The binder covers a stretch of β-strands on a bacterial ferrous iron transporter FeoA-like domain-containing protein, along with neighbouring loops and helical residues. This surface combines exposed backbone, small hydrophobic patches and several charged side chains. The binder is a 126-residue nanobody, and each chain is numbered sequentially rather than by an antibody scheme.

Target: MKEHRSIRQMAVGEKACIARISAEGELGRRIRDMGLVPGAEVEIVGRAPLNDPVALRLKGFTLSLRNNEADYLFVAKRNGDQA

Starting binder: QVQLQESGGGLVQAGGSLRLSCAASGSISSIYDEGWYRQAPGKEREFVAGIDSGGSTYYADSVKGRFTISRDNAKNTVYLQMNSLKPEDTAVYYCAVLDLPPPSGGSYLGLVLEYWGQGTQVTVSS

Here is the predicted structure of the unmutated complex.
């Protein structure tokens, strides 16, 4: 499998694209319904102490995720950022 | 409702220093993360520095060691001390505040409210 970083490994201020979502069932559906799908651009805009929850900026809105949600999201560099 | 007002921008020579302030007013009961962003003409807005509710600080690589974020909770004010300024630091600097959902109690996928100031210009001459 490709080496993709977890959302939890992103630094505050870092931008990336969602590459893979491993969640199934209702959680996976809710994640995708909120626009967290492969190809979506995200930015880490905040983290609580102990890194839970984390705030992700998408186009038009910002979402919060707890660690048990963020564990299912993996990112790659944005196309414009790839070397 | 949170209102943010930046101040402290201006023109400064390379190598100089400025201190930006971001005063928050309104119903400030759930501010979770506070930070500074900047945008130069023709570029994307970029993260500069942030401070979370527990006092941990975060910096973009381009400003580490030169900029320091701090917060005065009694005044609801966040500061950005900018030292060793370079011409590439020239930008409009924006203060932002995030209202994050509570940490527990069920579903955690939720909308976060972002509050932004109007911006203050920083110009660093060579």
């Amino acid at each position: 499998m490709k080496e993709h970083r977890s959302i939890r490994q992103m630094a505050v201020g870092e931008k990336a694209c969602i590459a893979r979502i491993s969640a199934e069932g209702e959680l996976g559906r809710r994640i995708r319904d909120m626009g967290l799908v492969p190809g979506a651009e995200v930015e880490i805009v905040g983290r609580a102490p102990l890194n839970d929850p984390v705030a992700l900026r998408l186009k038009g809105f910002t979402l919060s995720l707890r660690n048990n949600e963020a564990d299912y999201l993996f990112v790659a560099k944005r196309n414009g950022d790839q070397a | 409702q949170v209102q943010l007002q930046e101040s402290g921008g201006g023109l400064v020579q390379a190598g100089g220093s400025l201190r930006l302030s971001c005063a928050a007013s309104g119903s400030i009961s759930s501010i979770y993360d506070e930070g500074w962003y900047r945008q130069a003409p023709g570029k994307e807005r970029e993260f500069v520095a942030g401070i979370d509710s527990g006092g941990s600080t975060y910096y973009a690589d381009s400003v580490k060691g030169r900029f320091t974020i701090s917060r005065d909770n009694a005044k609801n004010t966040v500061y950005l001390q900018m030292n060793s300024l370079k011409p590439e630091d020239t930008a409009v600097y924006y203060c932002a505040v995030l209202d994050l959902p509570p940490p527990s109690g069920g579903s955690y996928l939720g909308l976060v409210l972002e509050y932004w100031g109007q911006g203050t210009q920083v110009t660093v001459s060579s």

At the start, binder Gly110 and Val112, in the CDR3 loop, pair their backbones with target Ser64 and Thr62, while binder Glu114 forms a salt bridge with target Arg57. CDR1 and CDR2 meet the target around Gly46 to Pro49, and the framework reaches target Val12, Gly13, Lys15 and Arg78. All structures and binding effects described here are computed, not measured.

## Variant 1

Tyr108→Phe/Leu109→Phe lowers predicted binding relative to the starting design. Originally, binder Tyr108 rests on target Arg66 and Glu69, and binder Leu109 on target Arg30, Ile31, Leu65 and Glu69. The variant cannot be placed reliably on the target, and neither mutation can be blamed alone.

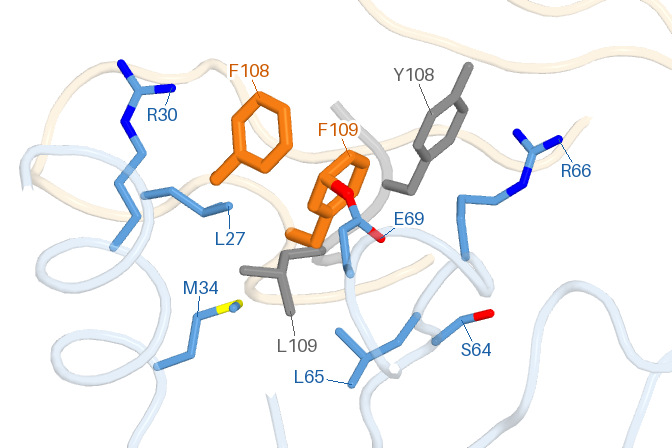
Tyr108→Phe/Leu109→Phe, with old side chains gray, new ones orange and target residues, including Arg30, Leu65 and Glu69, blue. In every panel, a dashed line is a polar contact in that particular model; the text follows the consensus of the predictions, so the two can differ.

## Variant 2

If we introduce Ser107→Ile/Tyr108→Arg, we see looser predicted binding. Isoleucine lacks the hydroxyl of binder Ser107, which hydrogen-bonds to target Arg30, and the new arginine brings positive charge to a position near target Arg66. Either could hurt, but the resulting pose is uncertain.

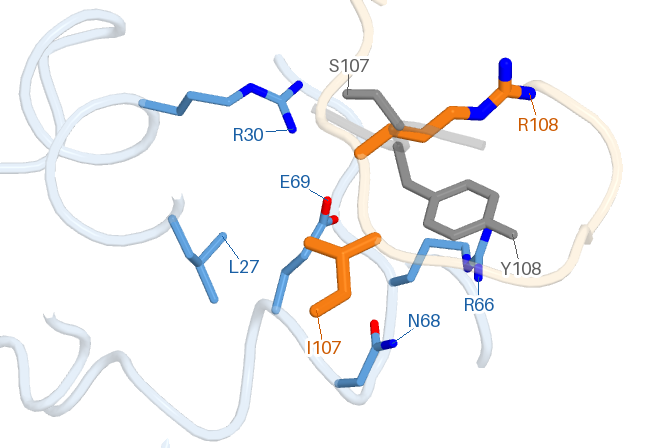
Ser107→Ile/Tyr108→Arg with target Arg30, Arg66 and Glu69.

## Variant 3

The Asp33→Ile form is predicted to bind better than the starting design and is carried forward. In CDR1, the aspartate touches target Gly46 and hydrogen-bonds to the backbone of target Arg47; isoleucine packs against both. Nonpolar packing appears to suit this strand, even though binder Tyr32 loses contact with target Ala48 and binder Leu109 loses a backbone hydrogen bond to target Glu69.

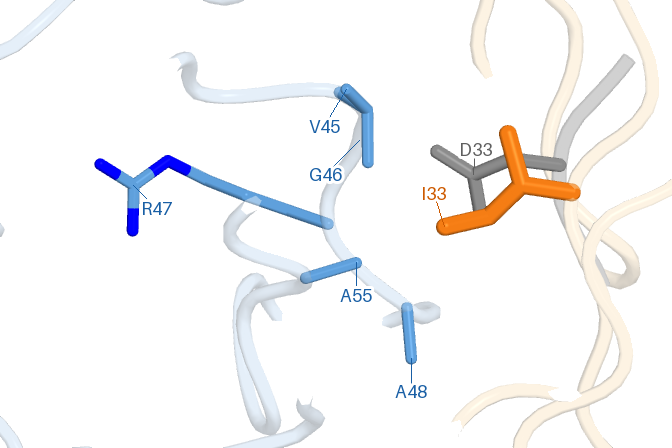
Asp33→Ile with target Val45, Gly46 and Arg47.

## Variant 4

Tyr108→Phe leaves predicted binding level with the best design so far and is not kept. The tyrosine now only grazes target Glu69, whereas phenylalanine packs against it and makes a backbone hydrogen bond. Binder Leu109 meanwhile loses contact with target Met34. The hydroxyl seems dispensable here, which casts suspicion on Leu109→Phe in variant 1.

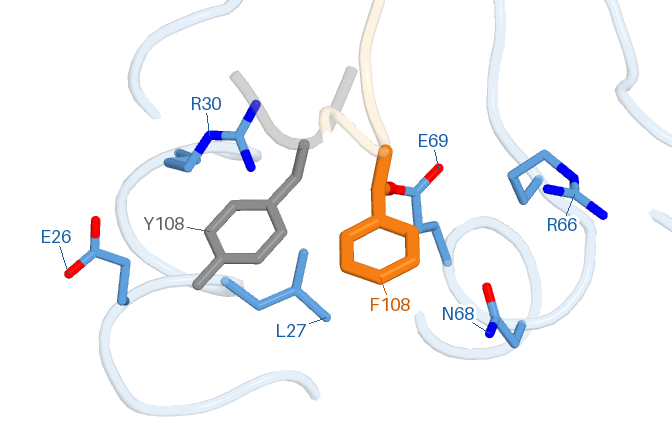
Tyr108→Phe with target Arg30, Arg66 and Glu69.

## Variant 5

With Ser104→Gly, modelled binding holds steady, and serine stays. Neither residue makes a lasting contact with the target from this CDR3 position, so removing the side chain probably costs little.

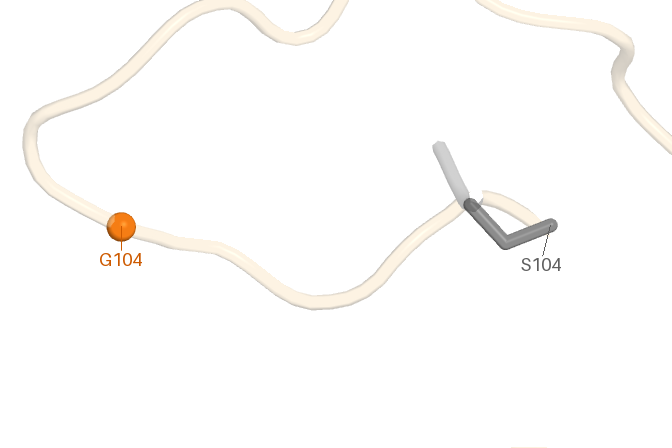
Ser104→Gly, with the old binder laid onto the new pose and no target residue close enough to draw.

## Variant 6

The Ile33→Leu/Asp52→Ser form has weaker predicted binding than the best design so far. Leucine still lies on target Gly46 and Arg47, but serine gives up the aspartate's packing on target Pro49 and only brushes target Arg47. The binder framework also loses a salt bridge to target Arg78 and a hydrogen bond to target Lys15, losses that new CDR3 contacts apparently fail to offset. The two mutations' effects cannot be separated.

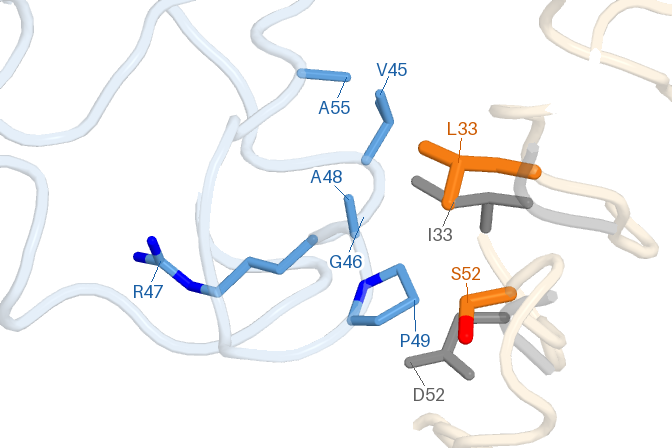
Ile33→Leu/Asp52→Ser with target Gly46, Arg47 and Pro49.

## Variant 7

Ile33→Lys/Leu100→Phe reduces predicted binding. Beforehand, binder Ile33 covers target Gly46 and Arg47, and binder Leu100 skims target Pro53, Ala55 and Ser64. No dependable pose emerges for the variant. Lysine may be repelled by target Arg47, or phenylalanine may crowd its neighbours.

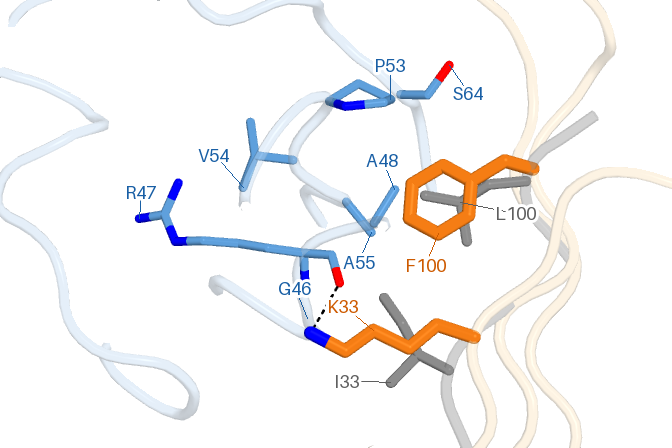
Ile33→Lys/Leu100→Phe with target Gly46, Arg47, Pro53 and Ser64.

## Variant 8

Introducing Tyr58→Trp loosens computed binding. The larger CDR2 ring keeps the tyrosine's contact with target Val12 and adds target Arg47, while binder Leu100 gains target Pro53. These added contacts do not explain the decline, and tyrosine stays.

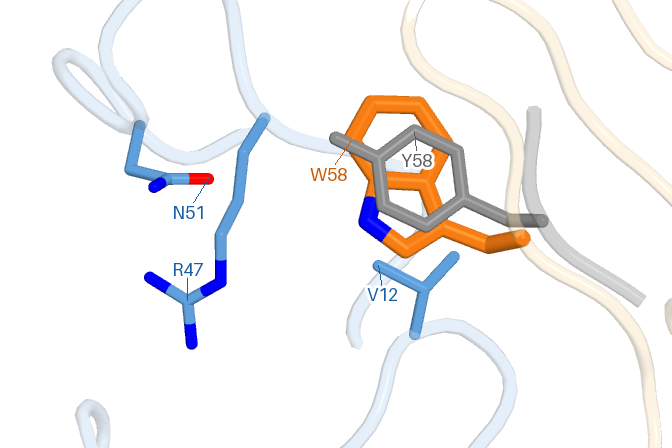
Tyr58→Trp with target Val12, Arg47 and Asn51.

## Variant 9

The Glu114→Lys form is predicted to perform far worse than the best design so far. The glutamate forms a salt bridge with target Arg57 and a hydrogen bond with target Thr62. Lysine reverses the charge, probably turning attraction into repulsion, although the variant's placement is too uncertain to show this.

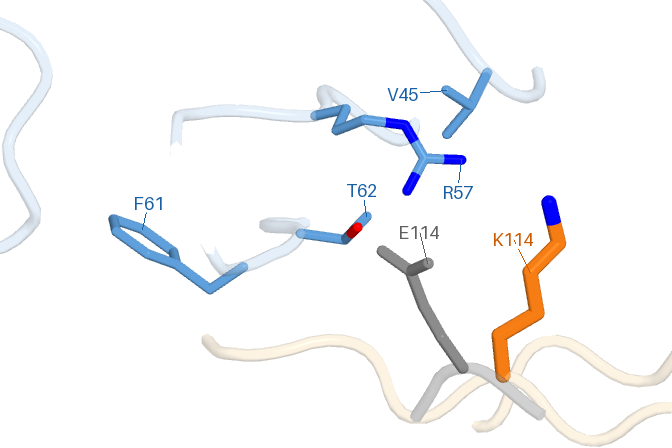
Glu114→Lys with target Arg57, Phe61 and Thr62.

## Variant 10

Gly106→Tyr leaves expected binding flat and is set aside. Glycine has no persistent target contact, and tyrosine only just reaches target Asn68. This part of CDR3 seems to accommodate bulk without profiting from it.

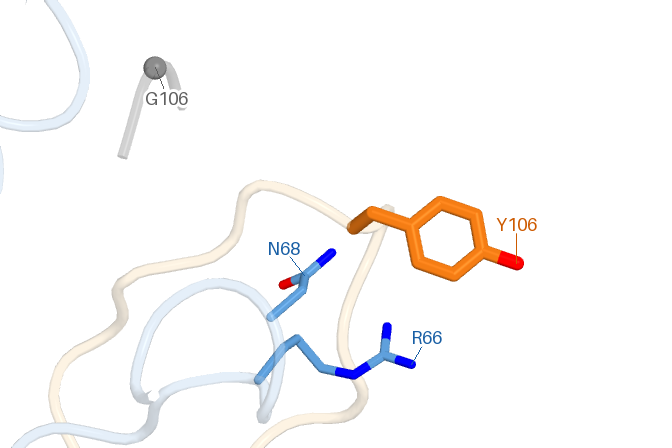
Gly106→Tyr with target Arg66 and Asn68, the old binder laid onto the new pose.

## Variant 11

If we introduce Leu98→Phe, we see much tighter predicted binding, and this becomes the best design so far. Leucine contacts only target Val45, whereas phenylalanine spans target Val45, Arg57 and Thr62. Binder Glu114 also gains a hydrogen bond to the backbone of target Thr62. The broad ring plausibly covers the strand surface more fully, outweighing a new like-charge approach between binder Glu44 and target Glu41.

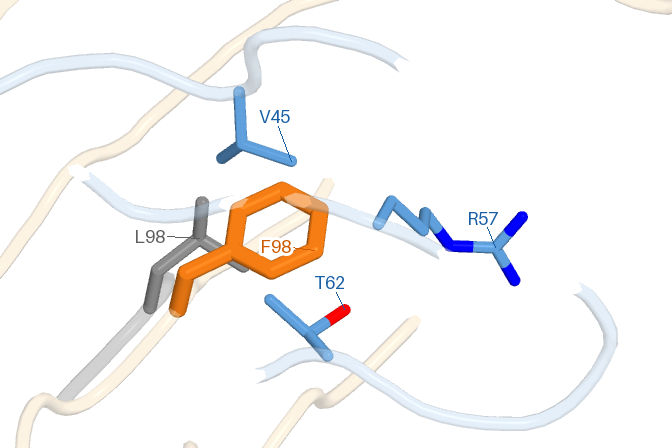
Leu98→Phe with target Val45, Arg57 and Thr62.

## Variant 12

The Glu114→Phe form binds far worse in the prediction than the best design so far. Phenylalanine cannot reproduce the glutamate's salt bridge to target Arg57 or its hydrogen bonds to target Thr62, and the pose becomes unreliable. Losing these polar interactions appears costly even without charge reversal.

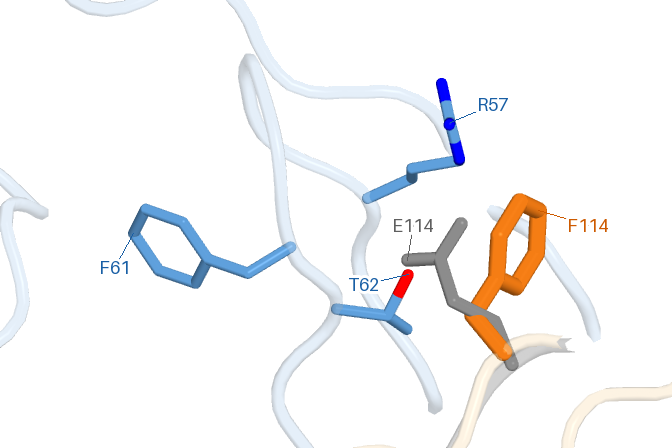
Glu114→Phe laid onto the earlier design's pose, with target Arg57, Phe61 and Thr62.

## Variant 13

Ile33→Gln sharply lowers predicted binding. Isoleucine here packs against target Val45, Gly46 and Arg47, of which glutamine retains only Gly46. Binder Glu114 also loses its bond to the backbone of target Thr62. Together with variant 3, this suggests that the site prefers a compact hydrophobic side chain to a polar one.

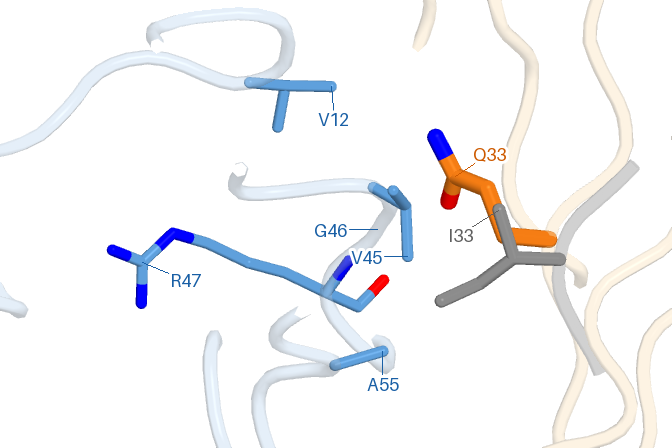
Ile33→Gln with target Val45, Gly46 and Arg47.

## Variant 14

With Tyr58→Phe/Glu114→Asn, modelled binding is looser. Phenylalanine preserves the tyrosine's contact with target Val12. Asparagine keeps a hydrogen bond to target Thr62 but loses both the bond to its backbone and the salt bridge to target Arg57. The missing charge is the likelier cause, though the pair does not isolate it.

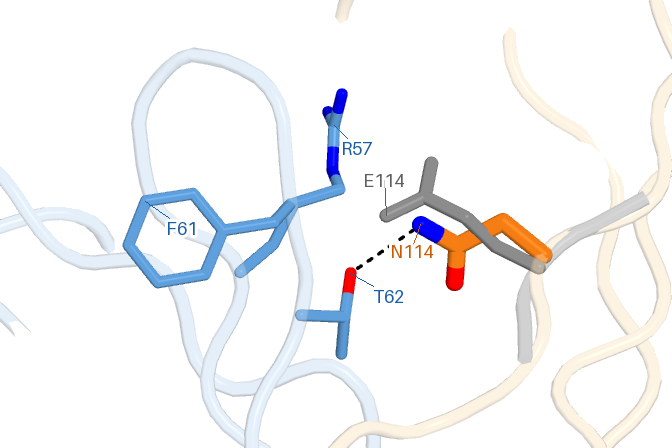
Glu114→Asn with target Arg57, Phe61 and Thr62.

## Variant 15

The Pro101→Val form is predicted to perform on a par with the best design so far and is not adopted. Valine loses the proline's contact with target Ser64, and binder Tyr108 loses its backbone hydrogen bond to target Glu69. Binder Leu100 now meets target Ser64, which may compensate.

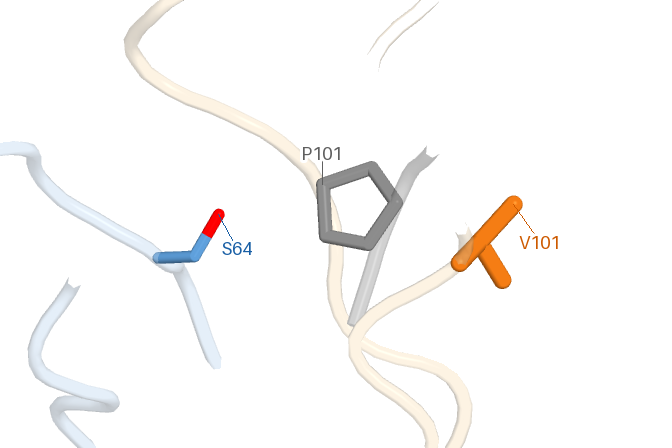
Pro101→Val with target Ser64.

## Variant 16

Tyr108→Asp leaves computed binding about the same, and tyrosine stays. The backbone hydrogen bond to target Glu69 disappears, and aspartate finds no stable partner. Among other shifts, binder Leu109 leaves target Ile31 and Met34, suggesting that these helix contacts contribute little in this design.

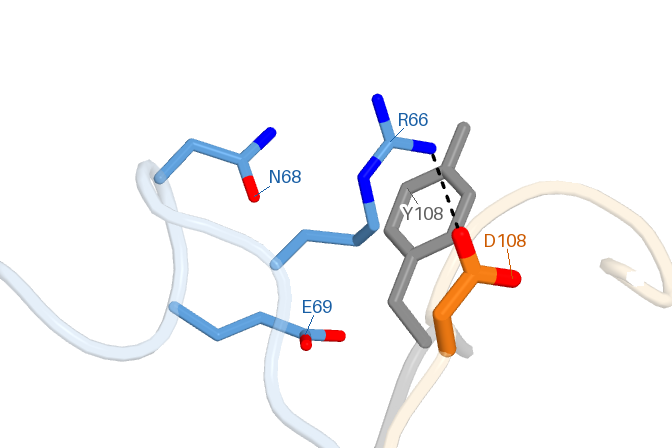
Tyr108→Asp with target Arg66, Asn68 and Glu69.

## Variant 17

Introducing Asp52→Asn/Leu109→Pro tightens predicted binding, and both mutations are carried forward. The aspartate has only glancing contacts at this stage, whereas asparagine hydrogen-bonds to the backbone of target Arg47 and rests on target Pro49. Proline keeps the leucine's contact with target Leu65 but gives up target Arg30, Ile31, Met34 and Glu69.

The surrounding loop also trades contacts: binder Leu100 and Tyr108 gain target Ser64, and binder Tyr108 gains target Pro53, while binder Leu111 leaves target Phe61. The benefit could come from the CDR2 contacts, a stiffer CDR3, or both.

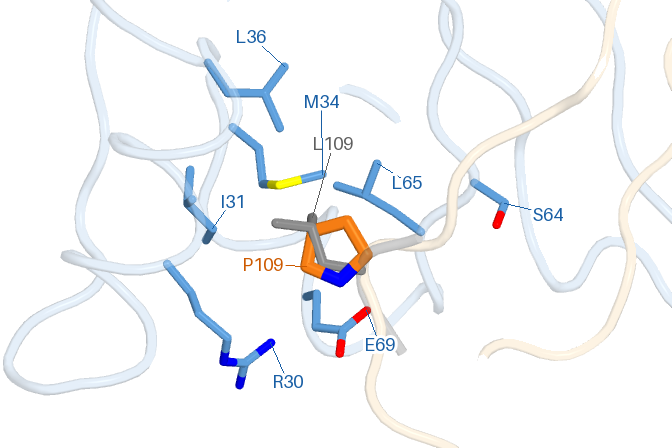
Leu109→Pro with target Arg30, Ile31, Met34 and Leu65.

## Variant 18

The Asp99→Gln form is predicted to outperform the best design so far and replaces it. Neither residue holds a steady contact with the target, so the effect is probably indirect. Binder Pro101 settles on target Ser64, and binder Pro103 gains packing and a backbone hydrogen bond with target Arg66, although binder Gly110 loses its bond to target Ser64. Removing the charge may let CDR3 adopt a more suitable shape.

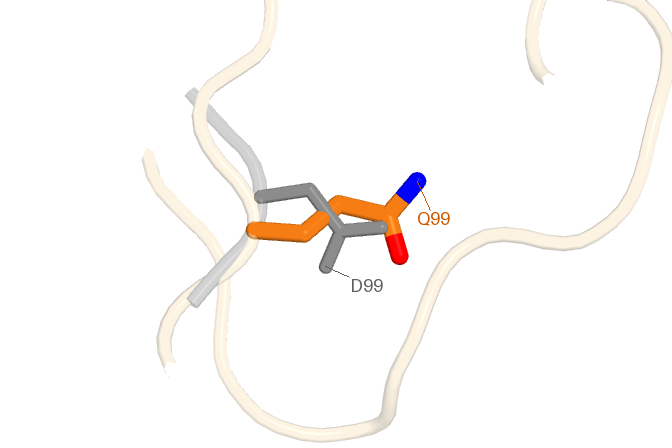
Asp99→Gln, with no target residue close enough to draw.

## Variant 19

Pro101→Leu lowers predicted binding relative to the best design so far. Leucine loses the proline's contact with target Ser64, binder Pro103 leaves target Arg66, and binder Tyr108 loses a hydrogen bond to target Ser64. Hydrogen bonds gained by binder Tyr58 and Gly110 apparently do not compensate. Since valine is tolerated in variant 15, proline may matter only in the rearranged loop, or leucine may simply fit less well.

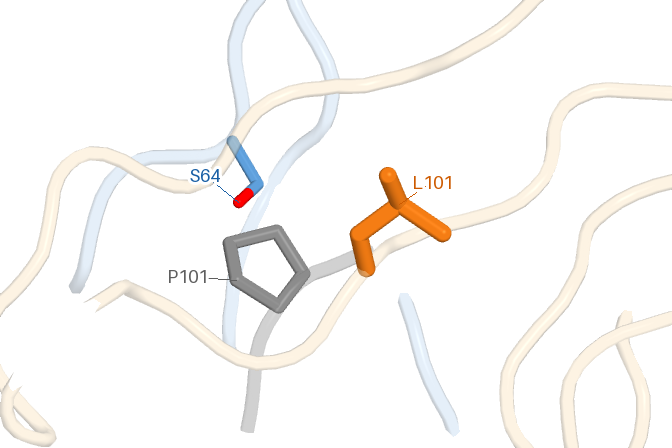
Pro101→Leu with target Ser64.

## What the predictions favor

The best design overall is variant 18, carrying Asp33→Ile/Asp52→Asn/Leu98→Phe/Asp99→Gln/Leu109→Pro. Its predicted binding is far better than the starting design's, and its interface is modelled with confidence.

Final binder: QVQLQESGGGLVQAGGSLRLSCAASGSISSIYIEGWYRQAPGKEREFVAGINSGGSTYYADSVKGRFTISRDNAKNTVYLQMNSLKPEDTAVYYCAVFQLPPPSGGSYPGLVLEYWGQGTQVTVSS

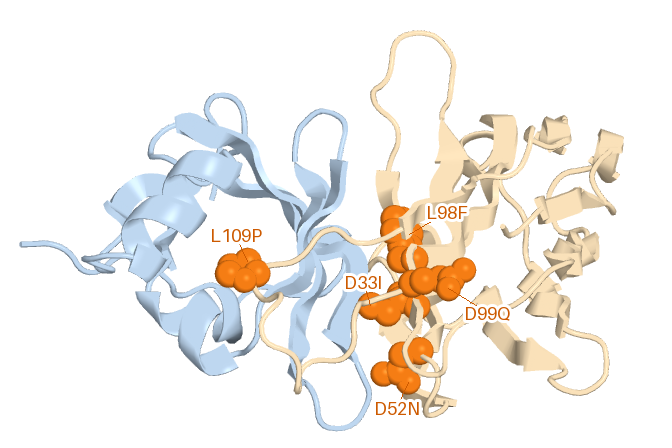
The whole final complex, with the target pale blue, the binder pale orange and side chains that differ from the start as orange spheres.

The predictions favor a binder anchored on the target's strands. The clearest preferences are a negative charge at binder position 114 facing target Arg57, an aromatic ring at 98 over target Val45, and a hydrophobic isoleucine at 33 against target Gly46 and Arg47. In the final model, binder Val112 and Gly110 pair with the backbone of target Thr62 and Ser64, though the latter bond varies between models.

Around this core, the predictions favor binder Asn52 and Pro109, supported only as a pair, and neutral Gln99 with Pro101 retained. Binder positions 104, 106 and 108 tolerate the single mutations tried, although Tyr108 becomes more engaged in the final design. The changes to avoid are loss of the glutamate at 114, polar or charged residues at 33, tryptophan at 58 and leucine at 101.